# An antibody interface on the acetolactate synthase small subunit

A lysine on a helix of the Brevibacillus acetolactate synthase small subunit is the most distinctive residue of the site examined here, where the third heavy-chain loop of a designed antibody Fv gathers around it. All structures and binding outcomes that follow are computational estimates, and none has been measured.

Target sequence: MNEQTIQMMVVNHPATFIRILGVYSRRGIRIDRMSINRADQQHLSNVRITVQCDSSMIDQLIKQLAKQIDVINVFKCSDRNIASKNNNQTKE

Starting design: VH: QVQLVQSGAEVKKPGASVKVSCKGSGYIFKNQLVHWVRQAPGQRLEWIGEIVPKINSKTYNQKFKGRVTLTVDISASTAYMELSSLRSEDTAVYYCARDMDDDDGLEIWGQGTLVTVSS VL: DVVMTQSPLSLPVTPGEPASISCRSSQSLTAFGGISLLNWYLQKPGQSPQLLIYGASNRFSGVPDRFSGSGSGTDFTLKISRVEAEDVGVYYCMQTYSITNTFGQGTKVEIK

In silico complex, binder last:
Amino acid sequence: MNEQTIQMMVVNHPATFIRILGVYSRRGIRIDRMSINRADQQHLSNVRITVQCDSSMIDQLIKQLAKQIDVINVFKCSDRNIASKNNNQTKE
Amino acid sequence: QVQLVQSGAEVKKPGASVKVSCKGSGYIFKNQLVHWVRQAPGQRLEWIGEIVPKINSKTYNQKFKGRVTLTVDISASTAYMELSSLRSEDTAVYYCARDMDDDDGLEIWGQGTLVTVSS
Amino acid sequence: DVVMTQSPLSLPVTPGEPASISCRSSQSLTAFGGISLLNWYLQKPGQSPQLLIYGASNRFSGVPDRFSGSGSGTDFTLKISRVEAEDVGVYYCMQTYSITNTFGQGTKVEIK
């Protein structure tokens, strides 16, 4: 069991966040932390969600999140260099 | 109606490659995973791998040791499975399948493509 | 890889009687939060597989209520309360917990 963070670029519609949270809720996964920051592009937001789960479960979450209509892109934060991504530091 | 239609049967010689297509219709193709499953005559179902079209993420069963390549063409709503260095034990029916909206069950299956590998 | 073991491999049944199929995994399929990533399929003669049960116990849309799934951890069961002639075929369990998905060997249900 490890701390895992998923990052998503999403279209910021009123129901978007409820659909995203539904993916976690249906699998009984507790969210430790969630942040939403506007992206440079209008109507887009960066969403980061941190959970405690196995590596296999994080892969399943990414697959299910990718199916959501308003999720443009989704990845595990360990798959990217966080230092280079943090030039526009995620805010809380 | 939602459906997956696969390319027709293939006969190949050992050492060749085969590329099976799977065209989805009646749904938003990029929003669903595509899985590939095969079944040799009289044998169990065997999972080959999956592809997540929206993020082009691929997962393969290690049994195929780099012989399989999964791709998608989102504009054509089509997934492809290519299997190289064919052996006689690769003779099987190859299925594509699509998962559920809210879970990972494979709810829609293609009709299957028979691939026969014989000398 | 996660090994899935079904029993029995062959199950002759009399129509109207119950049937039970066991599926055991080499490791727990229960995710944090209690969800079991185990699905059941039926492959009728000459057909593609069809989904029966997902998440160990959830009946897929259109599947008759005589089918039920249960179990958690490493031990799972598919039950048919009253077998009908249309239920013949090979039943497979499939785990989706591991990054490499795997099927059981199959249980062939046939009318005796």

That lysine is K67. Target residues carry no prefix, while H: and L: mark the antibody's heavy and light chains, each numbered sequentially rather than by an antibody convention. Every variant makes one substitution in the working design, the best so far, and is compared with it.

## Heavy-chain contacts with strand and helices

The first substitution is I to Y at position H:55, where the CDR-H2 isoleucine rests against V74 on a target strand. It is predicted to diminish binding. The variant cannot be placed reliably on the target, perhaps because the aromatic ring needs more room than this spot offers.

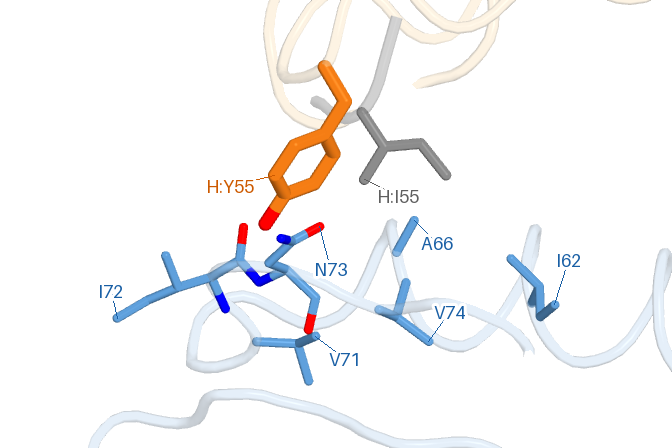
I to Y at position H:55, laid onto the earlier design's pose near I62, A66 and V71 to V74, with the old side chain gray, the new one orange and target residues blue. Throughout, dashed lines are the polar contacts of just the one model drawn; a bond that most other predictions lack is treated as absent in the text.

In CDR-H3, D to E at position H:99 lengthens an acid that forms a salt bridge with K67. This is predicted to boost binding, and the variant becomes the working design. Glutamate keeps the bridge and adds a hydrogen bond to Q64, suggesting that the extra methylene brings both partners within reach.

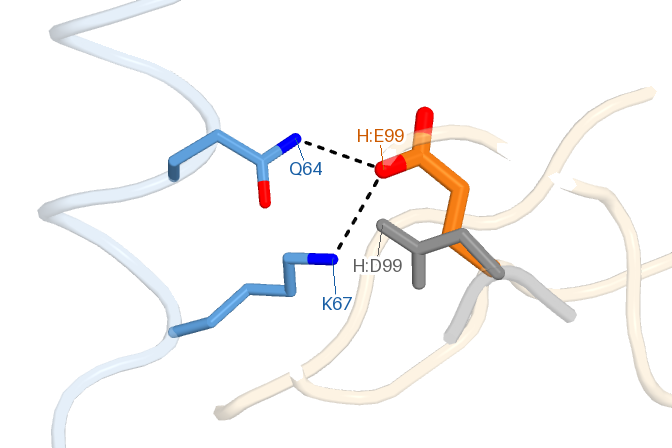
D to E at position H:99, with target Q64 and K67.

H:D102 lies against R26 and hydrogen bonds through its backbone to R26 and R27. Substituting D to W at position H:102 is predicted to diminish binding. Tryptophan spreads across R19, R26 and Q68 and keeps the bond to R26, but loses that to R27. The added surface probably fails to repay the loss of this bond and of a negative charge among arginines.

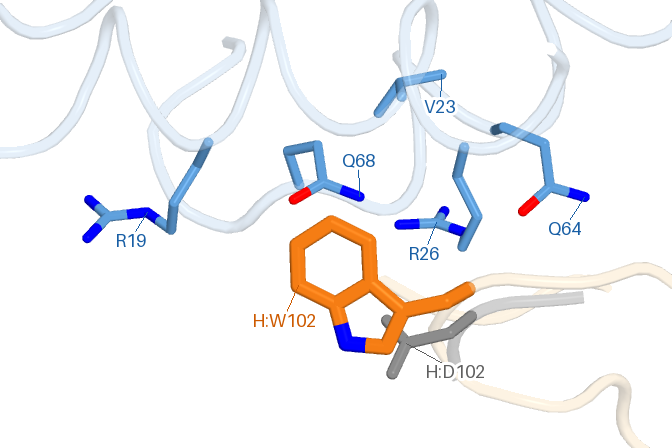
D to W at position H:102, with target R19, V23, R26, Q64 and Q68.

## The rim in CDR-H1 and CDR-L3

I to F at position H:28 enlarges a CDR-H1 residue that only grazes I69. Predicted binding is essentially unchanged, and isoleucine stays. The ring finds no lasting partner, which may explain the indifference, although elsewhere H:K54 gains contact with V71 and I72.

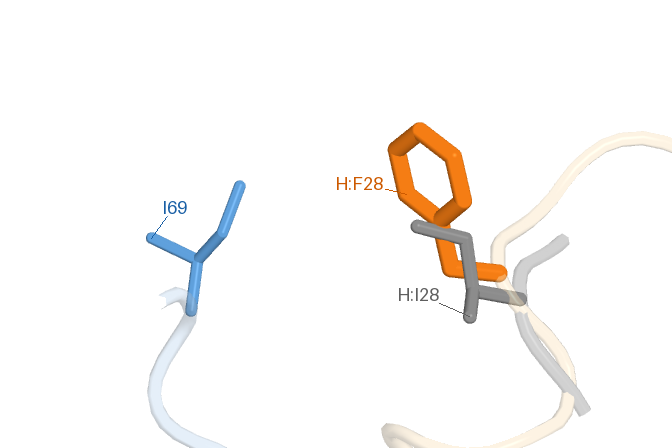
I to F at position H:28, with target I69.

In CDR-L3, Y to F at position L:97 removes the hydroxyl from a tyrosine that hydrogen bonds to target D54. The variant is expected to bind about as well and is not carried forward. Phenylalanine leans on M57, so a nonpolar contact may offset the missing polar one. L:F32 also loses touch with M1, while H:K54 meets I72.

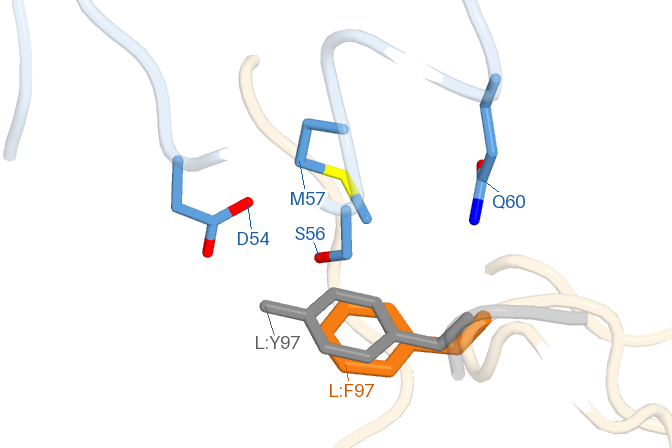
Y to F at position L:97, with target D54, S56, M57 and Q60.

## Charged side chains along the K67 helix

D to L at position H:104 replaces a CDR-H3 aspartate in glancing contact with Q60 and Q64. Leucine is predicted to diminish binding sharply, and no dependable complex emerges. Such faint contacts do not explain the loss; the acid may support the loop's shape or complement the positively charged surface nearby.

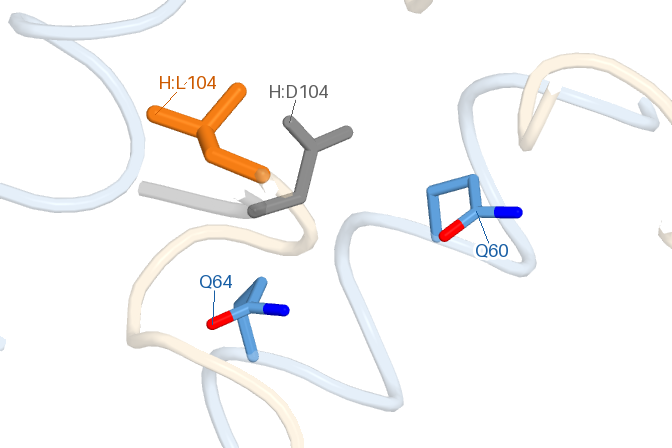
D to L at position H:104, with target Q60 and Q64.

H:K54 in CDR-H2 touches A66 and hydrogen bonds to the backbone of A66, Q68 and V71. K to S at position H:54 is predicted to diminish binding greatly, leaving the antibody's placement uncertain. A lysine amine suits the carbonyls exposed where a helix ends, and serine is probably too short to reach them.

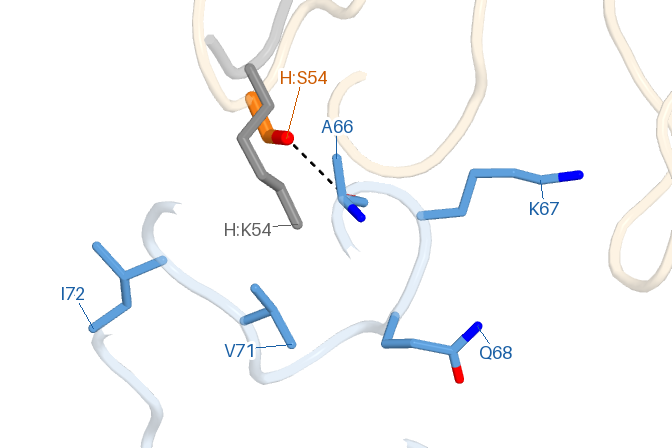
K to S at position H:54, with target A66, K67, Q68, V71 and I72.

E to R at position H:99 reverses the charge of the glutamate linking Q64 and K67. The reversal is predicted to diminish binding severely, with no credible bound arrangement. Arginine presumably repels K67 and may crowd it, consistent with an acid being preferred here and the longer acid most of all.

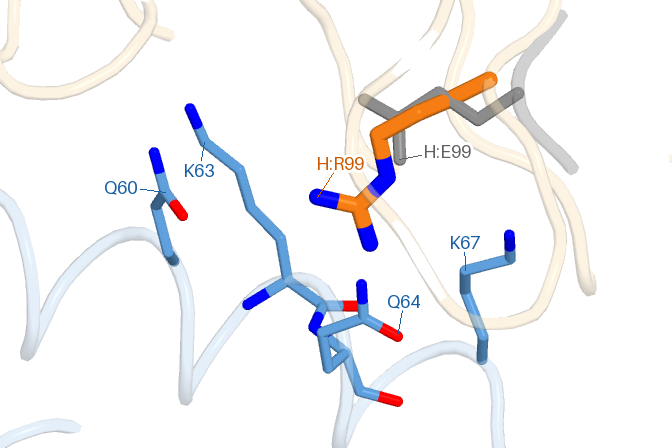
E to R at position H:99, with target Q60, K63, Q64 and K67.

## CDR-H1 and the third loop of each chain

K to I at position H:30 alters a CDR-H1 residue with no persistent target contact. The substitution is predicted to boost binding and joins H:E99 in the working design. Isoleucine likewise stays clear of the target, but H:K54 now meets I72 and the backbone of L:Y97 hydrogen bonds to Q60. The effect appears indirect, possibly arising from a shifted loop or from less positive charge facing a basic site.

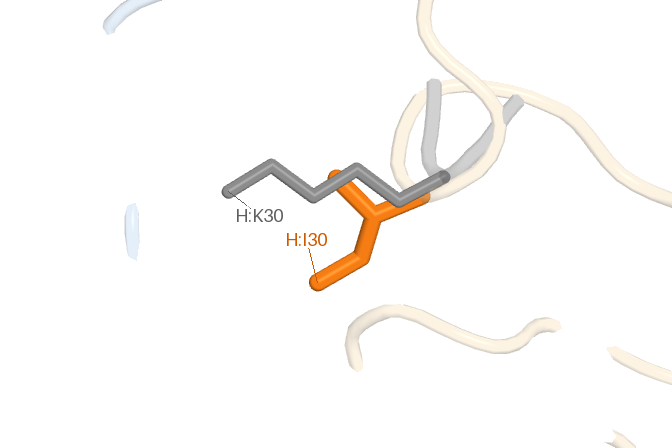
K to I at position H:30, with no target residue close enough to be drawn.

H:D103 uses its backbone to hydrogen bond to K67. D to S at position H:103 is predicted to diminish binding. That bond survives, and H:E99 even gains close contact with K67, so the contacts do not account for the decline. The lost negative charge is a plausible cause.

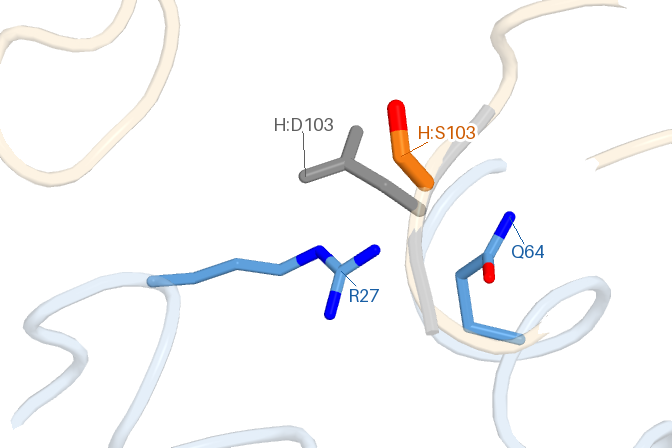
D to S at position H:103, with target R27 and Q64.

Q to Y at position H:32 introduces a ring where a CDR-H1 glutamine brushes K67. This is predicted to diminish binding substantially, and the variant has no well-defined position on the target. Tyrosine may crowd the residues surrounding the lysine.

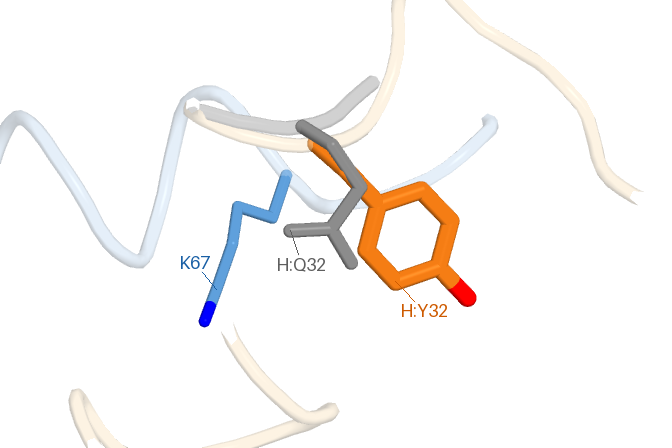
Q to Y at position H:32, with target K67.

I to L at position H:28 moves the branch point of the side chain that skims I69. Modelled binding holds roughly level, and the working design keeps isoleucine. Like phenylalanine, leucine makes no stable contact, suggesting that the touch on I69 contributes little.

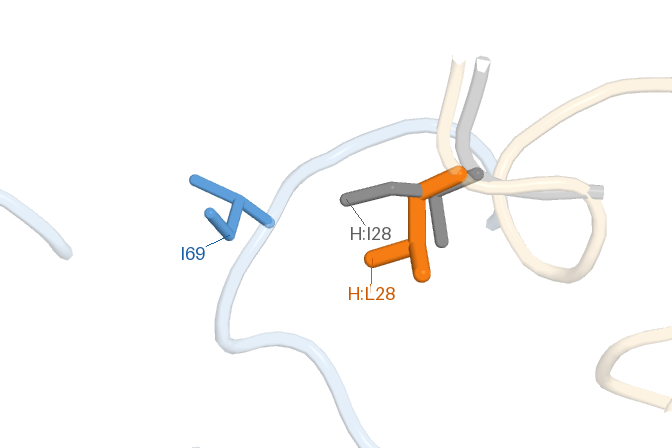
I to L at position H:28, with target I69.

L:Y97 now hydrogen bonds to target D54 through its side chain and to Q60 through its backbone. Y to H at position L:97 leaves predicted binding about the same, so tyrosine is retained. Histidine preserves the backbone bond and trades D54 for M57, as phenylalanine does. The position seems to accept several kinds of ring.

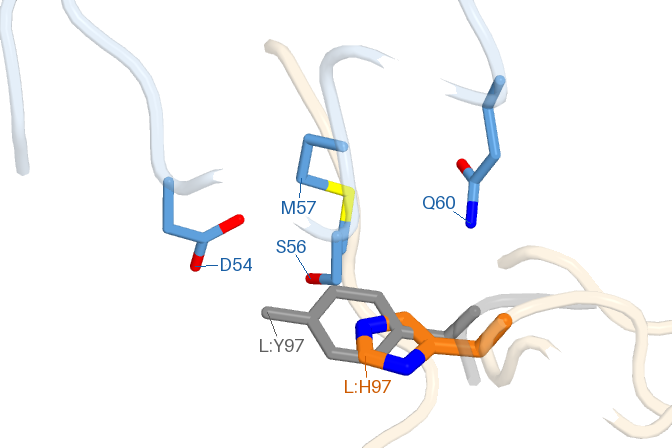
Y to H at position L:97, with target D54, S56, M57 and Q60.

D to N at position H:103 puts a neutral amide in place of the acid whose backbone bonds to K67. Asparagine is predicted to diminish binding, although that bond persists. Because it nearly matches aspartate in shape yet falls short as serine does, charge is the likeliest missing feature.

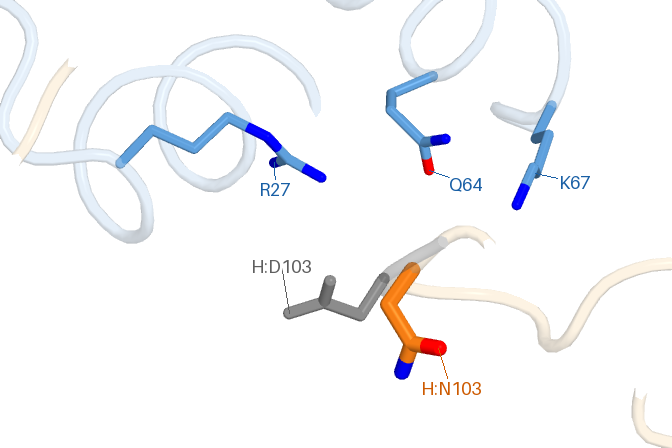
D to N at position H:103, with target R27, Q64 and K67.

## Nonpolar contacts in CDR-H2 and CDR-L1

I to V at position H:55 shortens a side chain that, in the working design, lightly touches I62, N73 and V74. The substitution is predicted to diminish binding steeply. Valine still sits against V74, so the contacts leave the size of the loss unexplained. Together with the tyrosine variant, it suggests a narrow preference for isoleucine's size and shape.

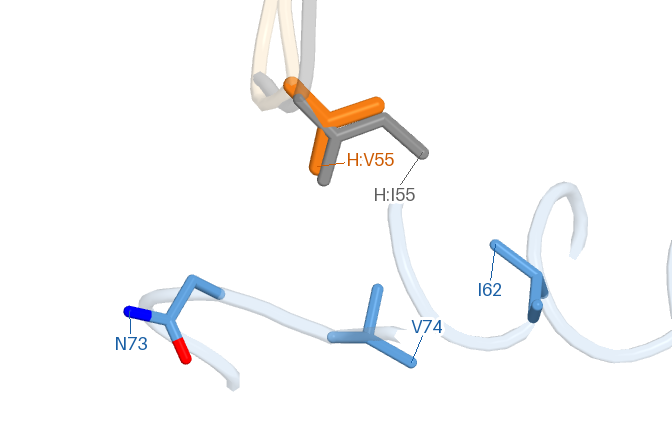
I to V at position H:55, with target I62, N73 and V74.

F to P at position L:32 replaces a CDR-L1 aromatic ring resting on M1. Proline is predicted to boost binding and is carried forward. It keeps the M1 contact, while H:D102 gains a backbone hydrogen bond to R26, and L:Y97 meets S56 but loses its backbone bond to Q60. Proline restricts backbone motion and may hold the loop in a favorable shape.

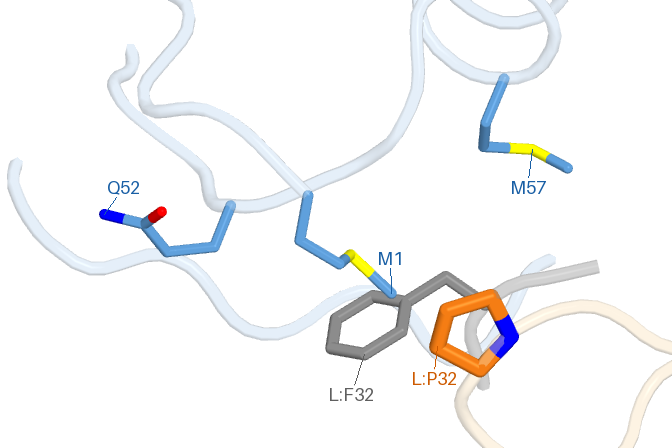
F to P at position L:32, with target M1, Q52 and M57.

## The interface as a whole

The best design combines D to E at position H:99, K to I at position H:30 and F to P at position L:32. Together they are predicted to boost binding greatly over the start, and the interface is modelled with confidence.

Final design: VH: QVQLVQSGAEVKKPGASVKVSCKGSGYIFINQLVHWVRQAPGQRLEWIGEIVPKINSKTYNQKFKGRVTLTVDISASTAYMELSSLRSEDTAVYYCAREMDDDDGLEIWGQGTLVTVSS VL: DVVMTQSPLSLPVTPGEPASISCRSSQSLTAPGGISLLNWYLQKPGQSPQLLIYGASNRFSGVPDRFSGSGSGTDFTLKISRVEAEDVGVYYCMQTYSITNTFGQGTKVEIK

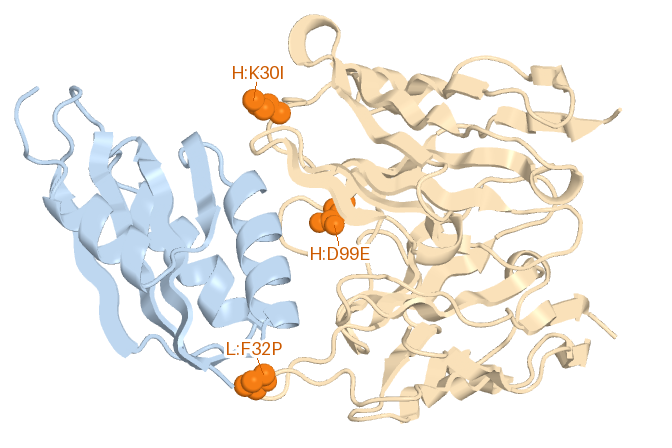
The whole final complex, with the target pale blue, the binder pale orange and the side chains that differ from the start as orange spheres.

The predictions favor an acidic heavy-chain surface against this basic site. H:E99 joins K67 and Q64, while the backbones of H:M100 and H:D103 also hold K67. Aspartate is preferred over every replacement tried at H:102, H:103 and H:104, and in the final model H:D104 forms a salt bridge with R27. At H:54, by contrast, a long, positively charged donor suits the backbone at the helix end.

Other contacts go untested by substitution. H:E50 pairs with K63, H:L33 lies along K63 and K67, L:A31 and L:L37 cover M57, L:I35 meets R27, and the backbone of L:T96 bonds to Q60.

Around this core, the models favor isoleucine at H:55 and H:30 and proline at L:32, and they tolerate other nonpolar residues at H:28 and other rings at L:97. They disfavor removing or reversing the tested CDR-H3 charges, shortening H:K54, resizing H:I55 and placing a bulky ring at H:32 beside K67.